# Designing a minibinder for a bacterial DUF1571 domain-containing protein

Target sequence: MEAEAAYDRVESYTAIFHKQQRIAGKLLEEENIFLKFRKKPYSLYMKWVTEPYKGSELLYIVGWNKGRIRAHRGGFFSFIVRNLDPDDPKLMKDNLRPVTSTGVGFLLETVAINMRKAIKAGVLTFTRRGKEKVYGRDTQVIVIDISYENAEDYDGAQFVINQDVESKILLRIRIYDRDGQLVENYGYENLNLDARLSDADFDPKNPEYDF

Starting binder sequence: GLIKQLELLIKQTEEAIEEEKNSKNPDQAYIENLESFLEFLKILLPQIKAMEGTFYMIDIADRIFYGPGGDPKTGEKYFLALASDSNDLDDDDN

The two are predicted to dock like this:
């Protein structure tokens, strides 16, 4: 109830978003992305606060910059700023697994094909496994096991989810393969759904930004 | 998209619970799994609604920073090459 009401009222939020994926058998370094989001006009500022990509920034505002993303990498070439059409075919190269095809999307898409059969056969199960402290918050651990036989190109078999006890928000999702190896890890640290942001937070000329 | 899939799954799961509860020999383990799935979906939907656009932009950022092969070093070269190909260094909006 409270989590649903908080999300319905969200005009802006901030968080440190954690992202980690295993690609081609190799577990990549966890990304830590500081997010500033505003709903109206839709605005997103991102800054990578650790390696990889530390110091990289991205700014996108509906109605600004001809609908293009403004971005630069951190490091030596940080002065090189790009304005990129998010729909540019060059950005749609499929040499990497897209984030939007992550384990949560896979779970939903796969189960939607034949939800009744999957759940009735016990190939999708839910277990509560006590509590755990994550990002300084008490969470309920929820485990989802899935064993779809024909899951092409995706190895995730167990989702370990940390639901904040107070807000009921899902703070972290980790996905493991059948051998217990981490495949994906996503988290919201310091999530503030009551953040008050202004036009300065989405101004490319903000002296805190390097656009 | 993801929101539409979530809404459909919630409806389908609610229907499946009702159908099984009204069946001749209800399978309680199946009903319990459906109810757990439904609870998860109802928690996930508002969270995805609030954050869906963020996921799209993170996906695009990964493409421009990762580059082919998922290597930050390769991604740096790829990002620089994007500018060369587009010839778009336009900073005209402000």
């Amino acid at each position: 109830m409270e989590a649903e009401a908080a999300y319905d009222r969200v005009e802006s939020y901030t968080a440190i978003f954690h992202k980690q994926q295993r690609i081609a058998g190799k577990l990549l370094e966890e990304e830590n992305i500081f997010l500033k989001f505003r709903k109206k006009p839709y605005s997103l500022y991102m800054k990578w606060v650790t390696e990889p990509y530390k110091g990289s920034e991205l700014l996108y505002i509906v109605g600004w910059n001809k609908g293009r993303i403004r971005a630069h990498r951190g490091g030596f070439f940080s002065f090189i700023v790009r304005n990129l059409d998010p729909d540019d075919p060059k950005l749609m190269k499929d040499n990497l697994r897209p984030v939007t095809s992550t384990g949560v999307g896979f779970l939903l898409e796969t189960v939607a094909i034949n939800m009744r059969k999957a759940i009735k056969a016990g190939v999708l199960t839910f277990t509560r496994r006590g509590k755990e402290k994550v990002y300084g918050r008490d969470t309920q651990v929820i485990v989802i096991d899935i064993s779809y036989e024909n899951a092409e190109d995706y190895d995730g078999a167990q989702f370990v989810i940390n639901q904040d006890v107070e807000s009921k928000i899902l703070l972290r999702i980790r996905i493991y393969d059948r051998d217990g190896q981490l495949v994906e890890n996503y988290g919201y640290e310091n999530l503030n759904l009551d953040a008050r942001l202004s036009d300065a937070d989405f101004d490319p000329k903000n002296p805190e930004y390097d656009f | 998209g993801l929101i539409k899939q979530l809404e459909l799954l919630i409806k389908q799961t609610e229907e499946a619970i009702e159908e099984e509860k009204n069946s001749k020999n209800p399978d309680q383990a199946y009903i319990e799994n459906l109810e757990s799935f439904l609870e998860f979906l109802k928690i996930l939907l508002p969270q995805i609604k609030a954050m869906e656009g963020t996921f799209y932009m993170i996906d695009i950022a990964d493409r421009i920073f990762y580059g082919p092969g998922g290597d930050p070093k390769t991604g740096e070269k790829y990002f620089l090459a994007l500018a060369s190909d587009s010839n778009d260094l336009d900073d005209d909006d402000n």

All structures and binding changes here are computed predictions, not measurements.

## Hydrophobic anchors and the acidic tail

Do p.Leu34Asp, p.Met51Gly and p.Asp90Gly together weaken the binder's interaction with the target? Yes, predicted binding weakens greatly, and the starting design remains the running best. Originally, binder Leu34 rests against target Ile119, Met51 nestles among the target's Tyr13, Tyr188 and Leu191, and Asp90 makes only glancing contact. The mutant cannot be placed reliably, plausibly because it gives up hydrophobic side chains that anchor the second helix.

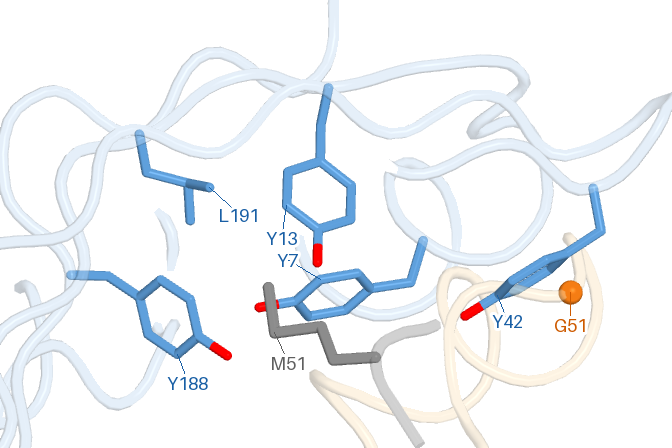
The p.Met51Gly swap, overlaid on the earlier pose, with the old side chain gray, the new one orange, and target residues including Tyr13, Tyr188 and Leu191 blue. In every panel, a dashed line is a polar contact in that particular model; the discussion ignores those that don't recur across predictions.

For the p.Leu82Ile and p.Asp93Glu mutant, in which direction does binding change? No change is predicted, so neither swap is kept. Binder Ile82 retains target Leu91 and adds Leu84. In the tail, Glu93 gives up aspartate's hydrogen bond to target Trp64 and salt bridge to Arg70. The gains and losses may cancel, or simply matter little.

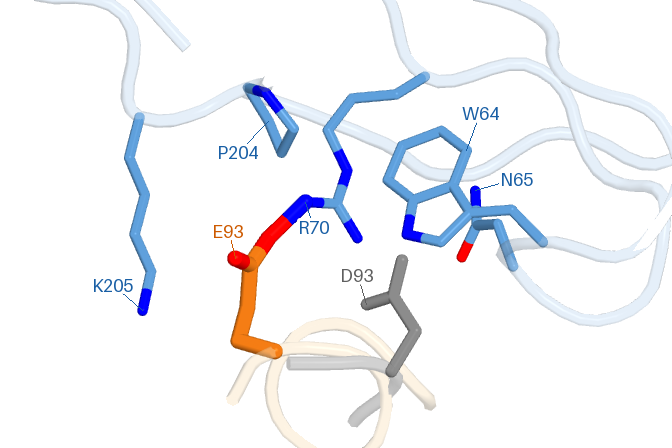
The p.Asp93Glu swap beside target Trp64, Asn65 and Arg70.

Were the binder to carry p.Leu6Ile and p.Thr13Trp, how would it fare? It is predicted to be on par with the running best, which stays. Binder Ile6 meets target Leu108 as leucine does, and Trp13 leans on target Met115, which threonine only grazes. That extra hydrophobic contact brings no evident benefit.

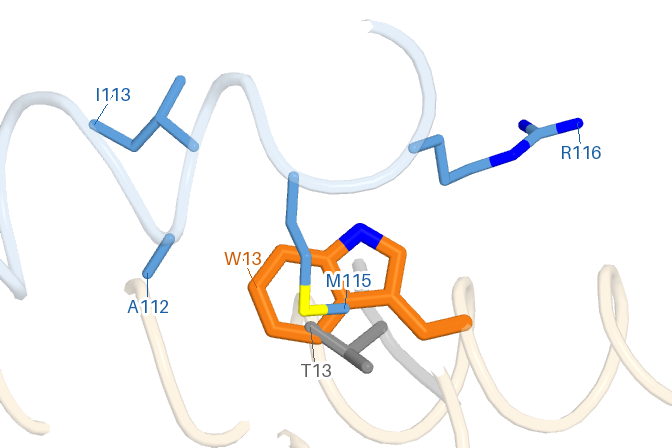
The p.Thr13Trp swap near target Ala112, Met115 and Arg116.

## The second helix and its aromatic partners

Should the pairing of p.Phe40Gln and p.Ala50Thr be avoided? Yes, predicted binding drops sharply. In the running best, Phe40 fills a hydrophobic patch formed by target Phe126, Ile144 and Ile161, while Ala50 touches target Tyr7. No trustworthy pose emerges for the mutant. A polar amide probably suits that patch poorly, though threonine may share the blame.

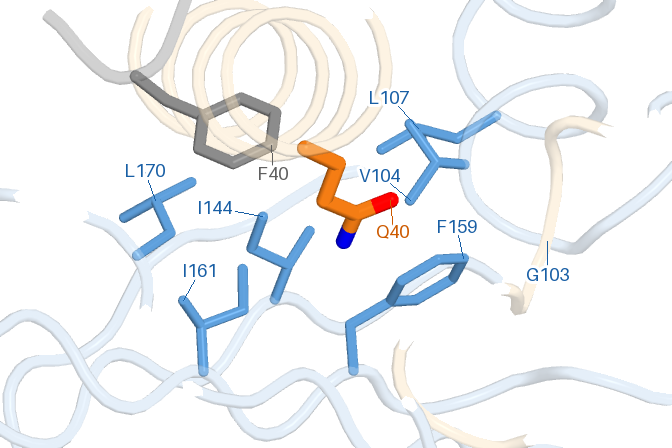
The p.Phe40Gln swap, overlaid on the earlier pose, with target Ile144, Ile161 and Leu170.

If the running best acquires p.Phe37Asn, p.Ala61Lys and p.Tyr78Trp, which way does binding move? Downward, by prediction. The binder adopts a different pose, with its residue 37 leaving the target's Met115, Ile119 and Phe126 for target Phe79 and Ile80. Binder positions 61 and 78 lose their holds on target Trp48 and the Lys90 backbone, respectively. Removing the well-surrounded ring at 37 may help unseat the helix.

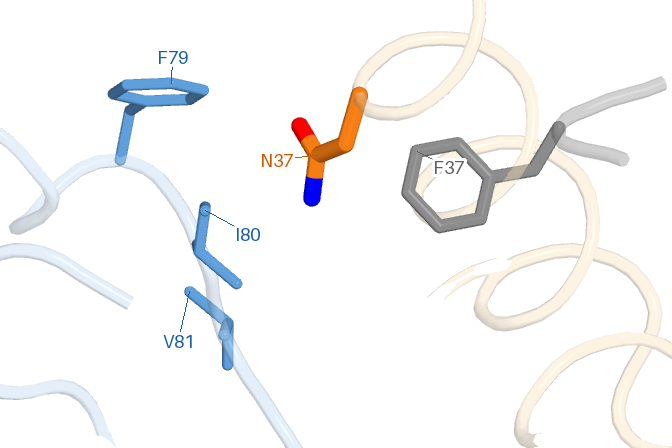
The p.Phe37Asn swap, with the old binder overlaid on the new pose, near target Phe79, Ile80 and Val81.

Do p.Glu19Pro, p.Phe37Tyr and p.Leu82Ile weaken the interaction? No, the modelled interaction tightens, and this mutant becomes the running best. Binder Tyr37 keeps a ring in the same hydrophobic patch, trading target Val111 for Ile144, while Ile82 moves from target Leu91 to Leu84. Pro19 forfeits a salt bridge to target Arg116, which now hydrogen-bonds to binder Gln5. The first helix may settle more favorably, but no swap can be credited alone.

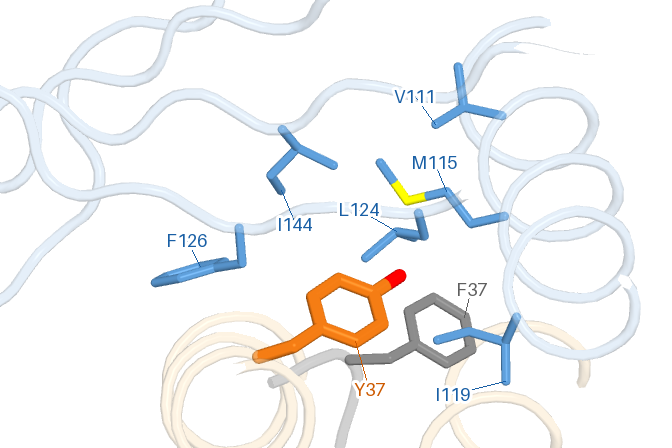
The p.Phe37Tyr swap among target Met115, Ile119, Phe126 and Ile144.

Which direction does binding take in the p.Pro46Ala and p.Gly70Ala mutant? Downward: computed binding deteriorates severely. Binder Pro46 touches target Glu4 and Tyr7, whereas alanine keeps only Tyr7; position 70 makes little contact either way. The pose shifts, perhaps because proline and glycine support backbone shapes that alanine does not favor.

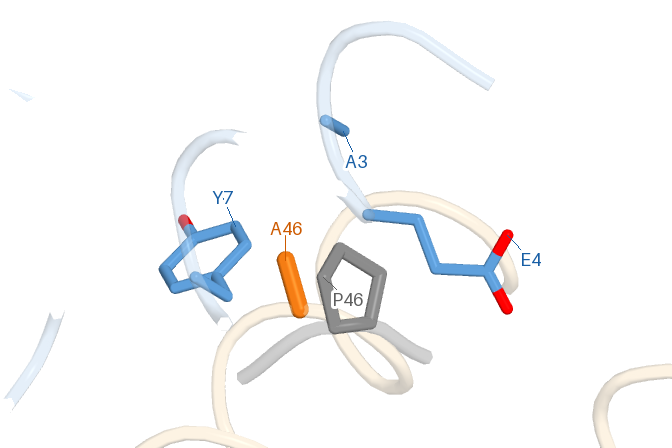
The p.Pro46Ala swap beside target Ala3, Glu4 and Tyr7.

How would a binder carrying p.Met51Phe and p.Thr54Tyr fare against the running best? Far worse, according to the prediction. Binder Phe51 reaches target Ile169 and Leu193 but leaves Tyr188. Tyr54 meets target Tyr188 and Phe17, losing threonine's hydrogen bond to target Tyr13. The binder shifts, suggesting that the rings together are too bulky here.

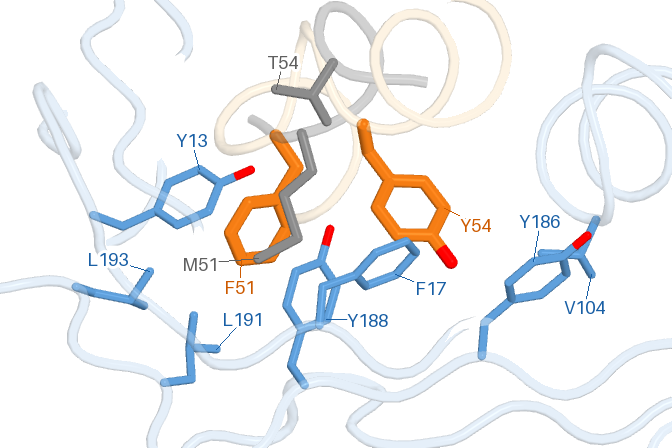
The p.Met51Phe and p.Thr54Tyr swaps among target Tyr13, Phe17, Tyr188 and Leu191.

Should p.Ala50Leu with p.Leu80Ala be avoided? No, the pair boosts predicted binding and joins the running best. Where alanine reaches only target Tyr7, binder Leu50 also touches Val10 and Tyr13. Ala80, meanwhile, lets go of target Phe77. Fuller hydrophobic packing at position 50 plausibly outweighs that loss, although the swaps are not tested separately.

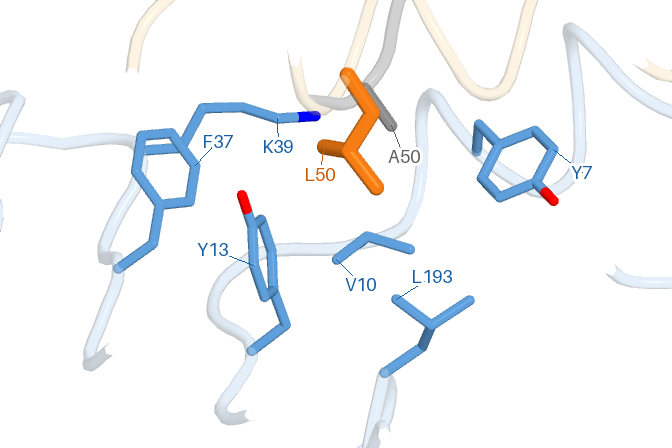
The p.Ala50Leu swap beside target Tyr7, Val10 and Tyr13.

Suppose the running best acquires p.Phe40Trp and p.Ala83Leu: where would binding move? Probably nowhere; the prediction stays flat, and neither is kept. Binder Trp40 preserves phenylalanine's contacts and adds target Ile142, while Leu83 only brushes target Arg82, against which alanine sits. The patch around binder position 40 seems to tolerate a larger ring without rewarding it.

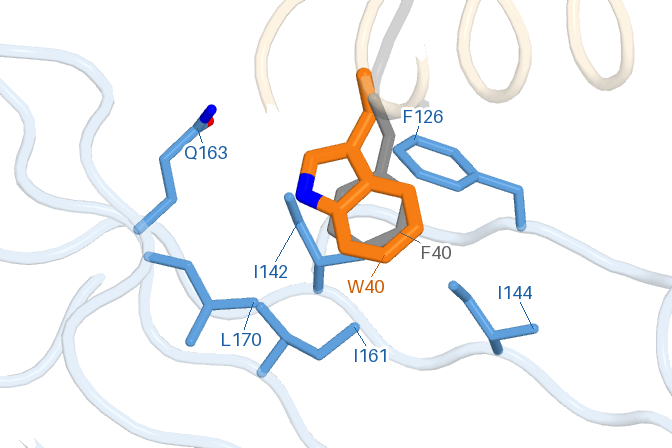
The p.Phe40Trp swap among target Phe126, Ile142, Ile144 and Ile161.

## The surfaces around target Arg116 and Trp48

Do p.Leu8Trp, p.Asn33Trp and p.Asn87Glu weaken the interaction? Yes, it is predicted to weaken greatly. Binder Trp8 loses leucine's contact with target Arg116. Trp33 exchanges asparagine's hydrogen bond to the target's Phe126 backbone for one to Leu124, and position 87 stays peripheral. The large rings may fit poorly where smaller side chains lie close to the target.

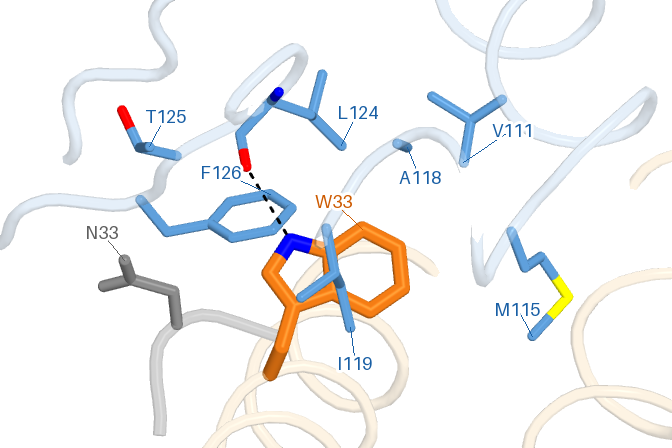
The p.Asn33Trp swap near target Leu124, Thr125 and Phe126.

For the p.Asp59Asn, p.Ala61Trp and p.Glu76Tyr mutant, which way does binding go? Steeply downward, in the model. Binder Asn59 loses aspartate's contact with target Gly103, and Tyr76 loses glutamate's hydrogen bonds to the target backbone at Phe76 and Phe77. Trp61 extends beyond target Trp48 to Ser56 and Leu58, but the pose shifts, so these added contacts may reflect crowding.

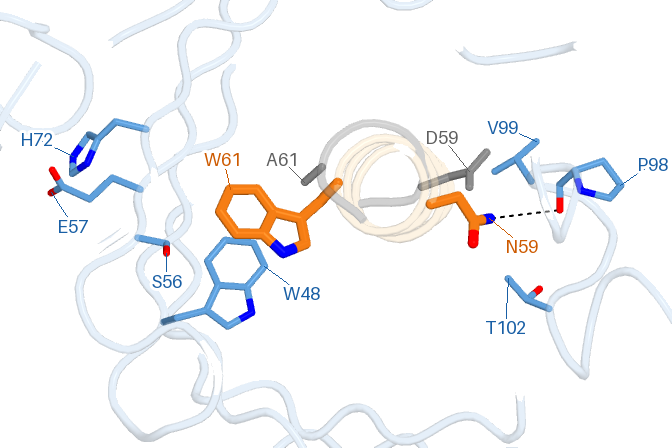
The p.Ala61Trp and p.Asp59Asn swaps near target Trp48, Ser56, Pro98 and Val99.

Were the binder to carry p.Leu2Tyr and p.Met51Glu, how would it compare? It is expected to bind far worse than the running best. Binder Tyr2 keeps target Leu108 and adds a hydrogen bond to Glu109. Glu51 hydrogen-bonds to target Tyr188 but abandons Tyr13 and Leu191. Putting a charge in methionine's hydrophobic niche probably costs more than these bonds repay.

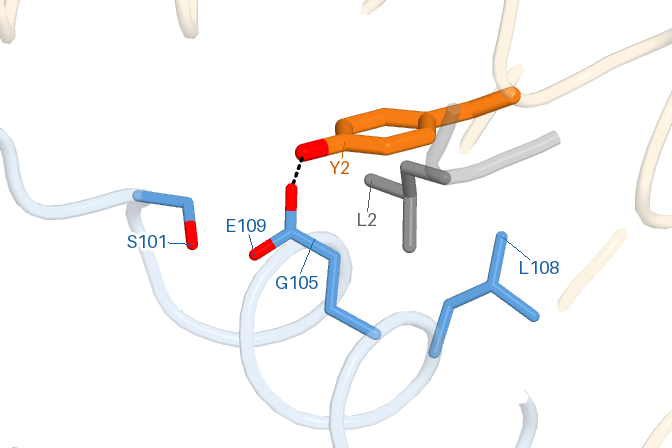
The p.Leu2Tyr swap beside target Gly105, Leu108 and Glu109.

Should the combination of p.Arg63Phe, p.Tyr66Lys and p.Glu76Leu be avoided? Not necessarily; it is neutral in the prediction, though not carried forward. Binder Phe63 trades the target's Met92, Leu96 and Arg97 for Leu91, Asn95 and Val99. Lys66 gains a salt bridge to target Glu31 but approaches the like-charged Lys19. Leu76 keeps target Phe77 without the hydrogen bonds. These exchanges may roughly balance.

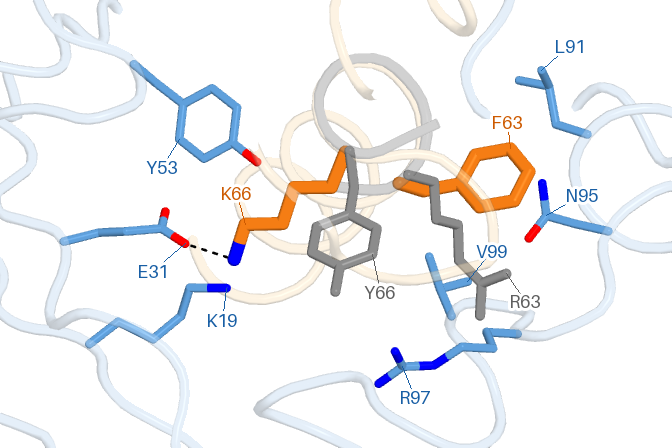
The p.Arg63Phe and p.Tyr66Lys swaps among target Lys19, Glu31, Leu91 and Val99.

If the running best takes on p.Leu9Arg, p.Glu76Gln and p.Ala83Ser, where does binding move? Far downward, the model predicts, and the pose shifts. Binder Leu9 lies against target Met115 and Arg116, whereas arginine meets only Ala112, possibly repelled by Arg116. Gln76 loses the hydrogen bonds to the target backbone, and Ser83 merely skims target Arg82.

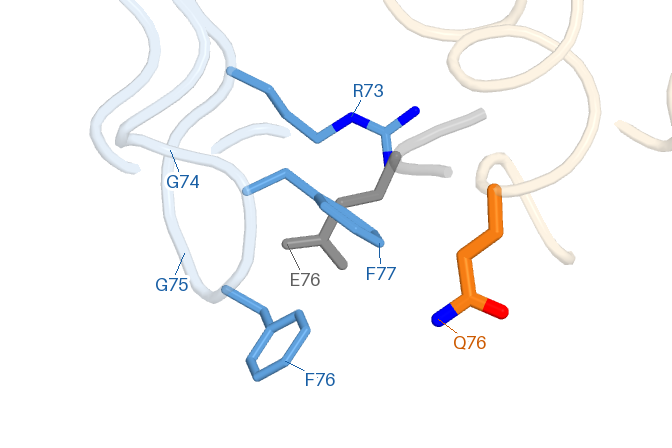
The p.Glu76Gln swap near target Arg73, Phe76 and Phe77.

Do p.Leu9Pro, p.Leu50Val and p.Asn87Asp weaken the interaction? Yes, the computed interaction weakens. Binder Val50 keeps leucine's partners, and position 87 hardly participates before or after. Pro9 loses target Met115 and scarcely reaches Arg116. Since proline can also distort a helix, it is a reasonable suspect, though not a proven one.

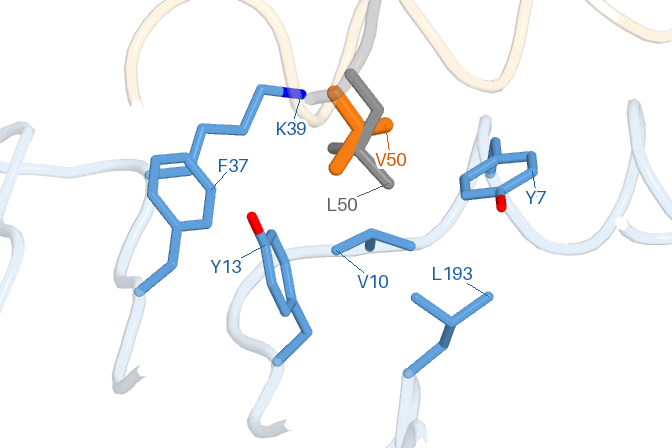
The p.Leu50Val swap beside target Tyr7, Val10 and Tyr13.

For the p.Gln12Asp, p.Tyr37Phe and p.Ala80Leu mutant, in which direction does binding change? Upward: predicted binding improves, making this the running best. Binder Gln12 hydrogen-bonds to target Arg116, whereas Asp12 forms salt bridges with both Arg116 and Lys120. Binder Phe37 keeps tyrosine's partners, suggesting the hydroxyl is dispensable, and Leu80 settles against target Phe77 and Ile80. Charge pairing and restored packing may both contribute.

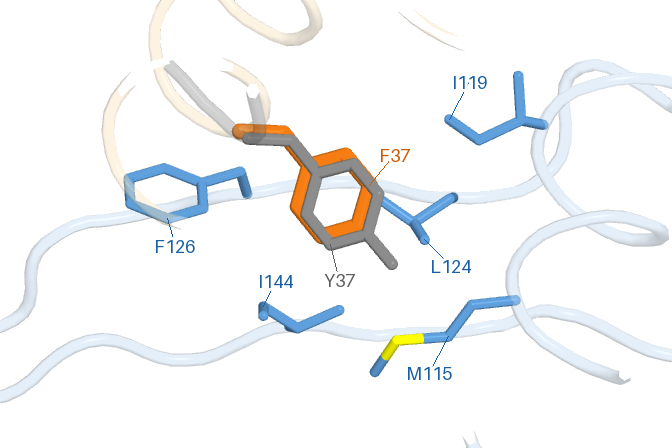
The p.Tyr37Phe swap among target Met115, Ile119, Leu124, Phe126 and Ile144.

## The interface as a whole

That mutant is the best design overall, predicted to bind far better than the start. With positions 37 and 80 back to their original residues, it carries p.Gln12Asp, p.Glu19Pro, p.Ala50Leu and p.Leu82Ile.

Final binder sequence: GLIKQLELLIKDTEEAIEPEKNSKNPDQAYIENLESFLEFLKILLPQIKLMEGTFYMIDIADRIFYGPGGDPKTGEKYFLAIASDSNDLDDDDN

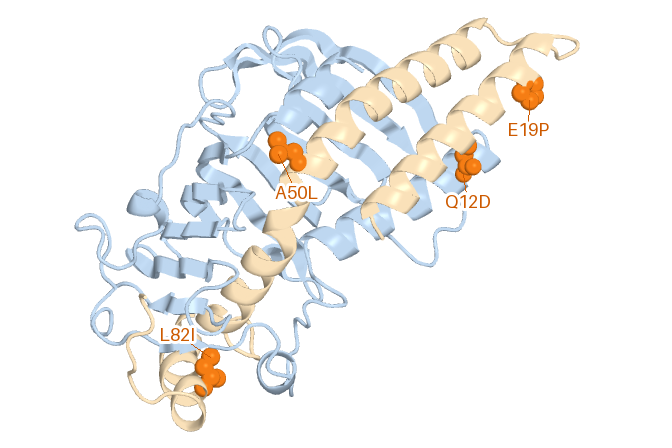
The final complex, with the target pale blue, the binder pale orange, and side chains that differ from the start as orange spheres.

Because the swaps come in groups, each position's preference is an inference. The predictions favor a hydrophobic face on the binder's second helix: aromatic rings at 37 and 40 for the target's Phe126 and Ile144 patch, leucine at 50 for target Tyr7, Val10 and Tyr13, and flexible methionine at 51 beside target Tyr188. On the first helix, they favor leucines at 8 and 9, with aspartate at 12 facing target Arg116 and Lys120. Elsewhere, they support keeping the binder's Asn33, Pro46, Asp59 and Gly70, and small side chains at 54 and 61.

The predictions disfavor mutants that put polar amides at binder positions 37 or 40, replace Met51 with glycine, phenylalanine or glutamate, or put arginine or proline at 9. They also give no reason to add bulk for its own sake: large rings are tolerated at 13, 40 and 63, but accompany steep losses at 8, 33, 54 and 61.